Side-chain changes in a minibinder against Jun a 3

The target was pathogenesis-related 5 protein Jun a 3.0101, a pollen allergen of Juniperus ashei. The site comprised several strands, neighboring loops and the edge of a helix.

Target sequence: VKFDIKNQCGYTVWAAGLPGGGKRLDQGQTWTVNLAAGTASARFWGRTGCTFDASGKGSCQTGDCGGQLSCTVSGAVPATLAEYTQSDQDYYDVSLVDGFNIPLAINPTNAQCTAPACKADINAVCPSELKVDGGCNSACNVFKTDQYCCRNAYVDNCPATNYSKIFKNQCPQAYSYAKDDTATFACASGTDYSIVFCP

Starting 91-residue minibinder: QNNYEPTPEAKAIILEMRFKIYLFLKEVTRFHRQDPDLEELKEFIEYIRPKMMKMRDELLAKIKLEEDKEAFLETFNRKAGQFEREIAKYL

The two are predicted to dock like this:
Amino acid sequence: VKFDIKNQCGYTVWAAGLPGGGKRLDQGQTWTVNLAAGTASARFWGRTGCTFDASGKGSCQTGDCGGQLSCTVSGAVPATLAEYTQSDQDYYDVSLVDGFNIPLAINPTNAQCTAPACKADINAVCPSELKVDGGCNSACNVFKTDQYCCRNAYVDNCPATNYSKIFKNQCPQAYSYAKDDTATFACASGTDYSIVFCP
Amino acid sequence: QNNYEPTPEAKAIILEMRFKIYLFLKEVTRFHRQDPDLEELKEFIEYIRPKMMKMRDELLAKIKLEEDKEAFLETFNRKAGQFEREIAKYL
């Protein structure tokens, strides 16, 4: 499966993928990542405010993956995620469960499939207690309670909260909390995708 | 058996089962991303497994034809095996 990852932001985005690694994308640049058949639990995100030396070591303001240009570990929260699993069908979503940093869209090449996006700048409406430089944490990121993270007693009954509704009102097609499962979409296996930052 | 095509009703139930197993994997993956210790992760996985079995039994009960039940269970066992292999990567 091919993913074309494009930066349409007015600022540089250091794209990241697990699997895939990472690549600096100046405005308008594209990175093509090919995922093996049957790849499960893949994710893509953008990093902002990065500085890397010639060996690819450094740091990012948001989404930093252990100070590596080419990620081998998950990014730091907050970050807007594109999530993908190839199974008998492809499953994909835009997720704010780990918070928000950059608007993001997933565009299947199959026009019959839903193209979810979070186009709003959630940073502009981020509650002060969730706010960080360049991003907006989820309530789960900050408070780590079973309720906000849908853990333990809340696994079977985890309703939206006032915090997740702020995210959902801005980005109705994205996961706003862990059990917001109507935000997962499916497409026929063998489709290709593009991911667009600042769609 | 490899030639058997489930009824449209059973195909829809099998598709729902596949999606729900995917959601269980997503739950474990998200929990793992919160950097639990190994015992916490194992306990969460043990909490998820019975829920997956309950989902299996509830959906299986909606299937009328024995051949469709066999197709459902074959698919469930294959997808549950894939689930176990994926979560094993976190341990």

All structures and binding effects described here were predicted by computation, and none was measured. Binder helix 1 lay across target Glu83, Thr85, Tyr91 and Asp93, helix 2 met target Val155 and Asp156, and helix 3 reached target Ala40, Ser87 and Asp88. Each variant was built on, and compared with, the current lead, initially the starting design.

(1) The predicted effect of changing tyrosine 22 to tryptophan and glutamine 34 to tyrosine was much weaker binding. In helix 1, Tyr22 had rested against target Thr85 and Tyr91, and Gln34 had hydrogen-bonded to target Arg151. The variant could not be placed reliably on the target, so crowding by the larger rings was only a possible explanation.

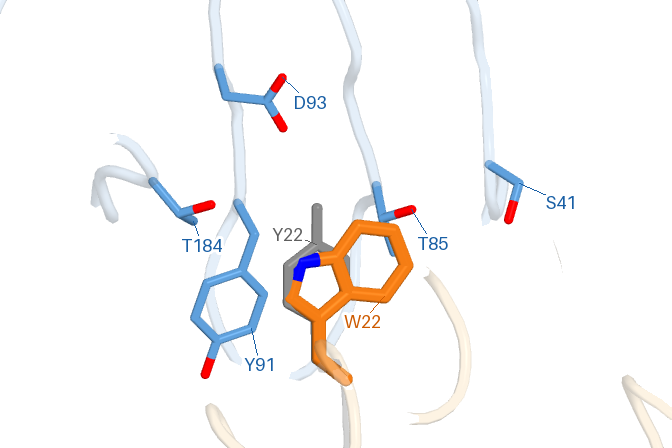
Tyrosine 22 to tryptophan, with the old side chain gray, the new one orange, and target residues, including Thr85 and Tyr91, blue. The close-ups each come from a single predicted structure, whose polar contacts are dashed; a bond that most other predictions lack is treated as absent in the text.

(2) For the variant with tyrosine 22 to methionine and phenylalanine 31 to glutamate, the interface was predicted to bind about as well. Flexible Met22 preserved the packing against target Thr85 and Tyr91, while Glu31 replaced packing against target Arg151 with a salt bridge. Binder Arg30 lost its bridge to target Glu83, possibly offsetting that gain.

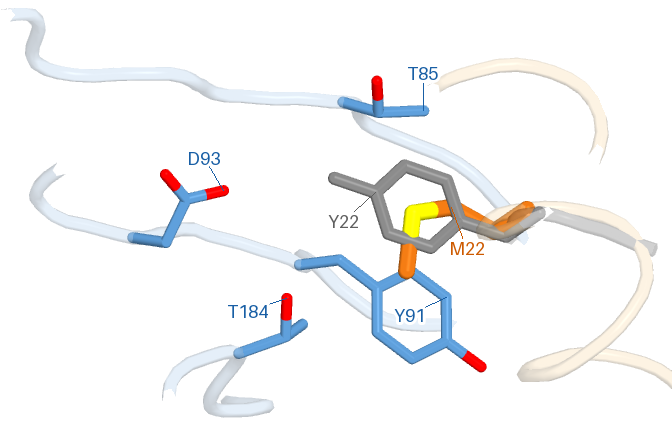
Tyrosine 22 to methionine, near target Thr85 and Tyr91.

(3) Changing tyrosine 22 to histidine and arginine 30 to glutamate was predicted to give a worse binder. His22 kept the tyrosine's packing partners. In helix 1, Arg30 had paired with target Glu83 and contacted target Ser95, Val97, Tyr175 and Ala178, whereas Glu30 faced the target's acidic Glu83 and Asp98. Lost contacts may have mattered in this background, although neither change was isolated.

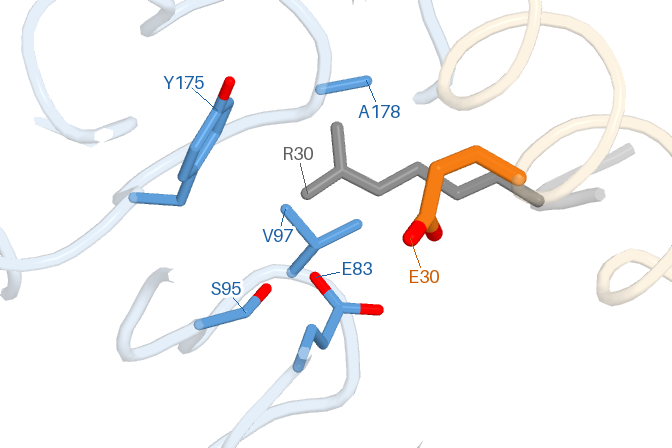
Arginine 30 to glutamate, near target Glu83, Ser95 and Tyr175.

(4) Changing leucine 23 to lysine and arginine 30 to isoleucine made predicted binding far weaker. Lys23, in helix 1, stayed against target Asp181 and added a salt bridge to it, but Ile30 retained only target Ala178 among the arginine's partners. The cost could have come from those losses or from partly burying the lysine's charge.

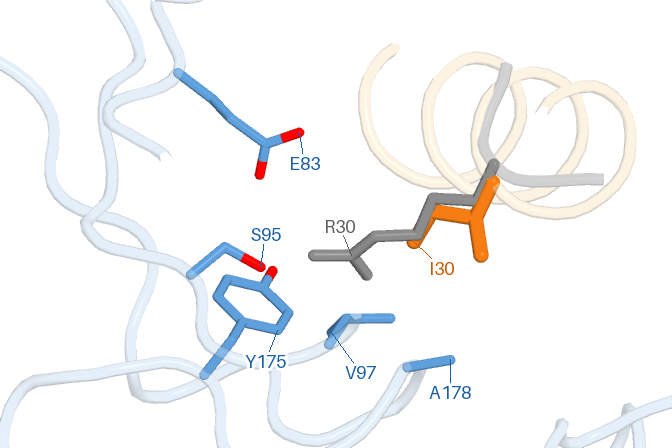
Arginine 30 to isoleucine, near target Glu83, Val97 and Ala178.

(5) With lysine 79 to leucine and glutamine 82 to lysine, both in helix 3, the modelled complex seemed more tightly bound. Leu79 exchanged polar bonds to target Ser87 and Asp88 for packing against Asp88. Gln82 had lacked a steady partner, whereas the longer Lys82 lay against target Ser87 and hydrogen-bonded to the target backbone at Gly38. A better fit to these loops may have outweighed the bridges that binder Arg30 and Arg33 lost to target Glu83. This variant became the current lead.

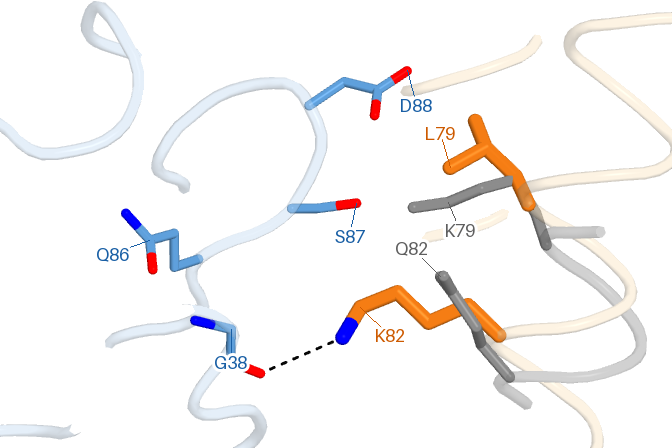
Lysine 79 to leucine and glutamine 82 to lysine, near target Gly38, Ser87 and Asp88.

(6) The expected effect of threonine 29 to aspartate and arginine 30 to glutamate was neither stronger nor weaker binding. Asp29 only grazed target Ser41, the threonine's hydrogen-bond partner. Glu30 approached the like charge of target Glu83, but binder Arg33 regained its bridge there. In this lead Arg30 had merely rested on target Ala178, perhaps leaving less to lose than in variant 3.

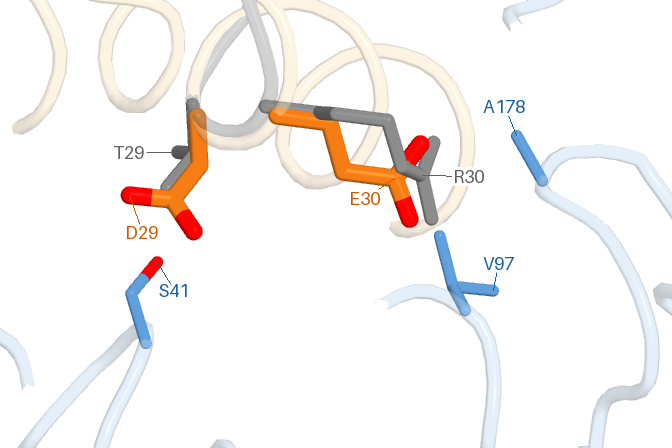
Threonine 29 to aspartate and arginine 30 to glutamate, near target Ser41 and Ala178.

(7) For the variant with leucine 23 to tyrosine and tyrosine 90 to threonine, the interface was predicted to bind worse. Tyr23 kept the packing against target Asp181, hydrogen-bonded to its backbone and reached target Thr184. Thr90, in helix 3, gave up a marginal contact with target Ser41. These local contacts did not explain the decline, although binder Lys82 also lost its bond to target Gly38.

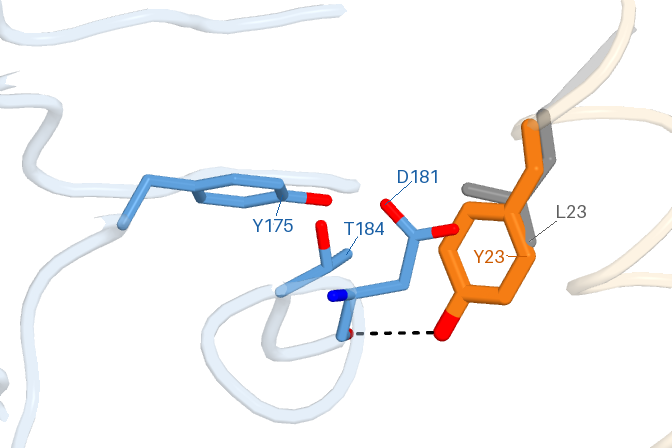
Leucine 23 to tyrosine, near target Tyr175, Asp181 and Thr184.

(8) Threonine 29 to histidine with glutamine 34 to glutamate was predicted to be roughly neutral. His29 leaned on target Ser41 instead of hydrogen-bonding to it. Gln34 had only brushed target Arg151, and Glu34 sat near the like charge of target Asp98. A restored bridge from binder Arg33 to target Glu83 may have compensated.

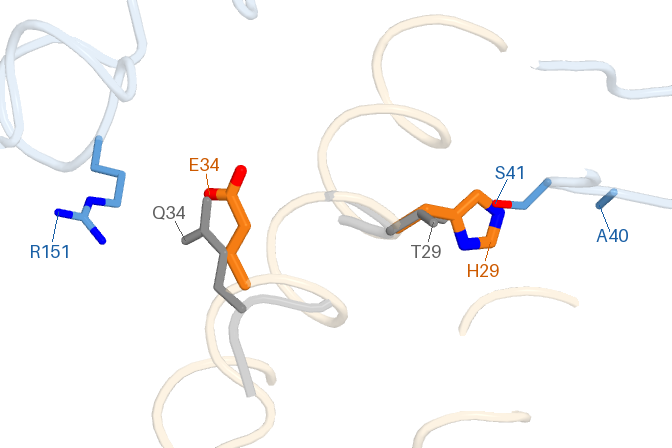
Threonine 29 to histidine and glutamine 34 to glutamate, near target Ser41 and Arg151.

(9) Changing glutamine 34 to aspartate and lysine 82 to threonine made little difference to computed binding. Asp34 formed a salt bridge with target Arg151, while the short Thr82 no longer reached target Gly38 or Ser87. The gain and loss may have cancelled.

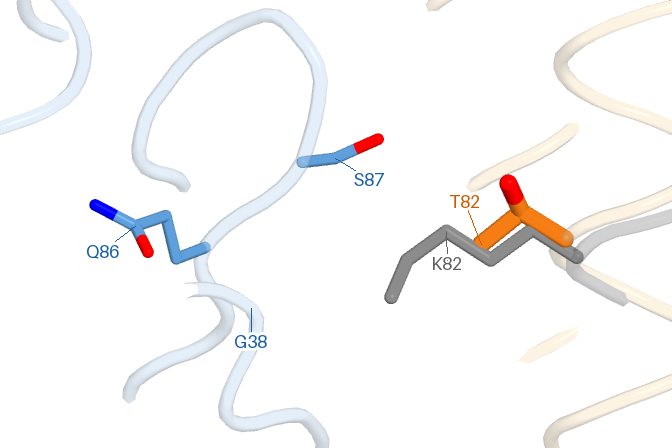
Lysine 82 to threonine, near target Gly38, Gln86 and Ser87.

(10) With arginine 18 to tyrosine and phenylalanine 19 to asparagine, both in helix 1, the modelled complex seemed more loosely bound. Tyr18 stayed against target Asp88 without the salt bridge and gained a backbone hydrogen bond to target Tyr91. Phe19 had covered target Tyr91 and Thr184, whereas Asn19 hydrogen-bonded to target Gln89 and Tyr91. Polar bonds, which compete with water, may have been a poor substitute for nonpolar packing.

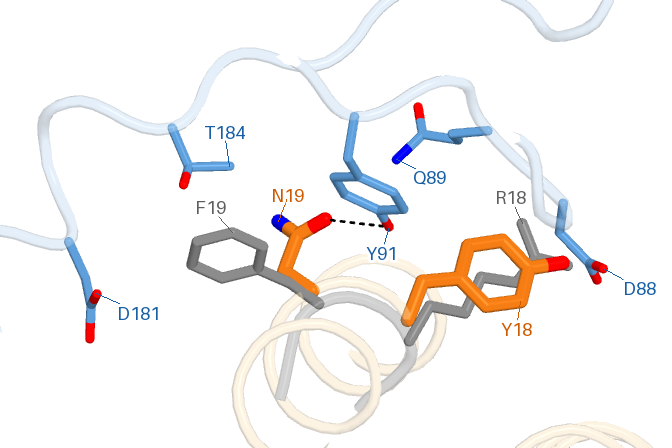
Arginine 18 to tyrosine and phenylalanine 19 to asparagine, near target Asp88, Gln89 and Tyr91.

(11) The predicted effect of tyrosine 22 to histidine and glutamate 86 to aspartate was slightly stronger binding. The smaller His22 ring kept target Thr85 and Tyr91 but released Thr184, and Asp86, in helix 3, still touched target Ala40. The modest gain may have been indirect, since binder Lys82 added contacts with target Gly38 and Gln86, and binder Arg33 again bridged to target Glu83. This variant became the current lead.

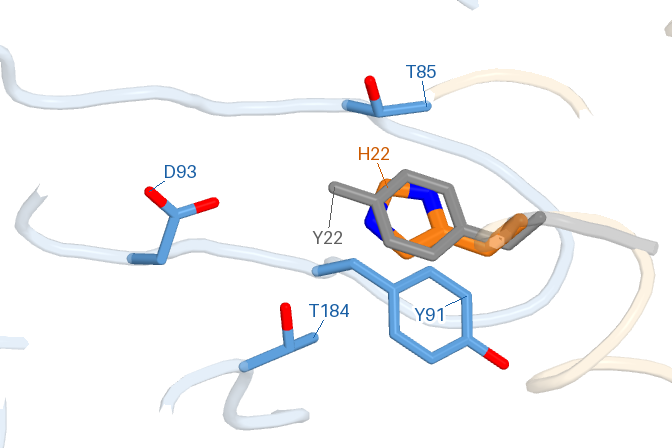
Tyrosine 22 to histidine, near target Thr85, Tyr91 and Thr184.

(12) For the variant with arginine 30 to phenylalanine and arginine 33 to isoleucine, the interface was expected to bind much as before. Phe30 lost a hydrogen bond to the target's Ala178 backbone but lay against that residue and target Val97. Ile33 gave up bridges to target Glu83 and Asp98 while still touching target Arg43. Relief of repulsion from target Lys179 and Arg43 may have balanced the losses.

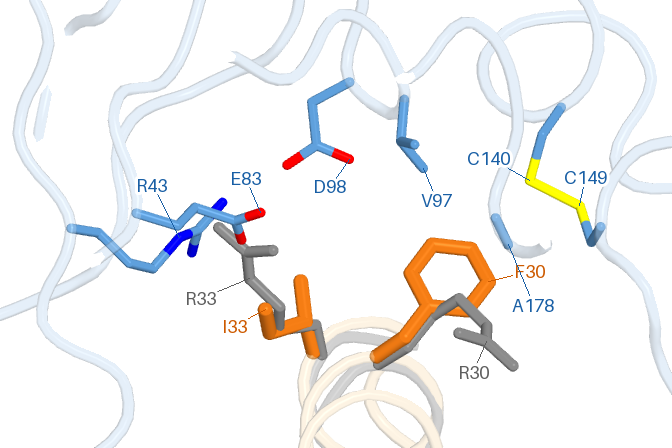
Arginine 30 to phenylalanine and arginine 33 to isoleucine, near target Arg43, Glu83 and Val97.

(13) Glutamate 27 to aspartate with arginine 30 to glutamate was probably neutral for predicted binding. Although shorter, Asp27 preserved the salt bridge from helix 1 to target Lys179. Glu30 lost contact with target Ala178 and traded one like-charged target neighbor, Lys179, for another, Glu83, suggesting that neither charge was ideal there.

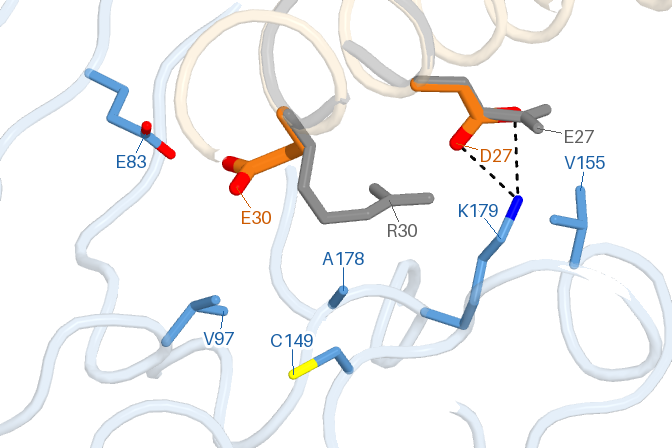
Glutamate 27 to aspartate and arginine 30 to glutamate, near target Glu83 and Lys179.

(14) Changing arginine 18 to histidine and arginine 30 to serine left computed binding about the same. His18 touched target Asp88 without a salt bridge, and the small Ser30 made no lasting target contact. Neither arginine appeared essential in this lead.

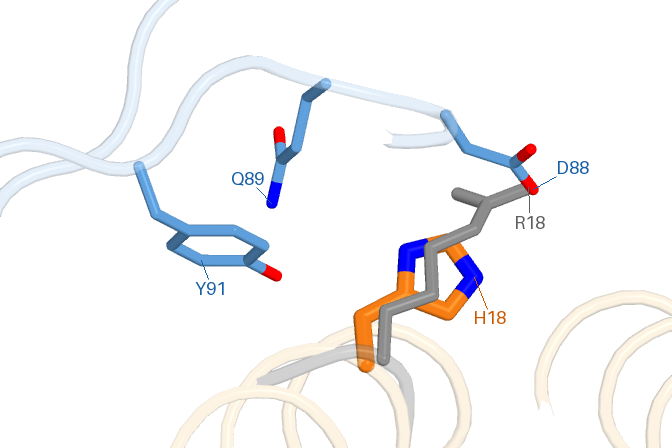
Arginine 18 to histidine, near target Asp88, Gln89 and Tyr91.

(15) With arginine 18 to glycine and phenylalanine 19 to leucine, the modelled complex seemed more tightly bound. Contacts from these positions to target Asp88 and Thr184 disappeared, but both new residues made backbone hydrogen bonds to target Tyr91, and Leu19 maintained nonpolar packing against it. Binder Leu15 also reached target Gln89. The smaller residues may together have let helix 1 settle closer. This variant became the current lead.

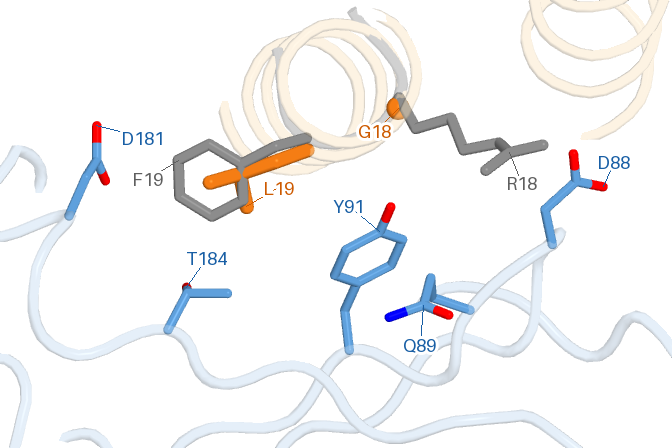
Arginine 18 to glycine and phenylalanine 19 to leucine, near target Asp88, Gln89 and Tyr91.

The best design was variant 15, which also carried the changes from variants 5 and 11. It had a confidently modelled interface and was predicted to bind far better than the starting design.

Final sequence: QNNYEPTPEAKAIILEMGLKIHLFLKEVTRFHRQDPDLEELKEFIEYIRPKMMKMRDELLAKIKLEEDKEAFLETFNRLAGKFERDIAKYL

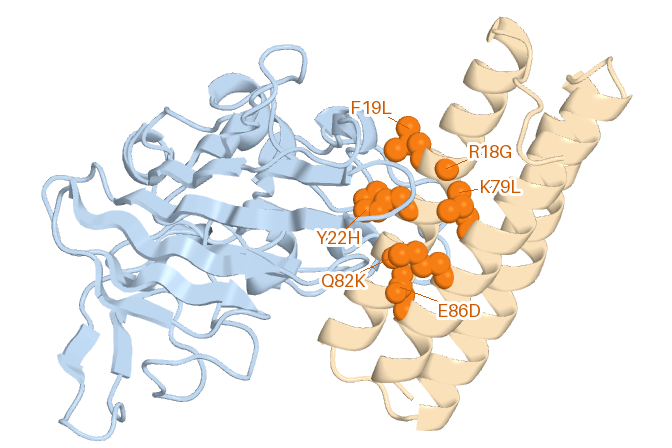
The final complex, with the target pale blue, the binder pale orange, and side chains differing from the start as orange spheres.

Overall, the predictions favored compact residues around target Tyr91: glycine at binder position 18 together with nonpolar leucine at 19, and a moderately sized side chain at 22, where histidine, methionine and tyrosine all packed. On helix 3 they favored nonpolar Leu79 and long, hydrogen-bonding Lys82 against the target loops, with Asp86 beside target Ala40. Because changes came in pairs, individual credit remained uncertain.

Complementary charges completed the modelled interface. Binder Lys26 paired with target Glu83 and Asp93, binder Lys51 with target Asp156, and binder Arg78 with target Asp88, although none of these was varied. Either acid at binder position 27 reached target Lys179. Binder positions 29, 30 and 33 tolerated substitution in the later leads. The predictions disfavored variants with enlarged aromatic residues at both 22 and 34, lysine or tyrosine in place of Leu23, or polar Asn19 alongside Tyr18, and an added salt bridge or hydrogen bond did not reliably signal improvement.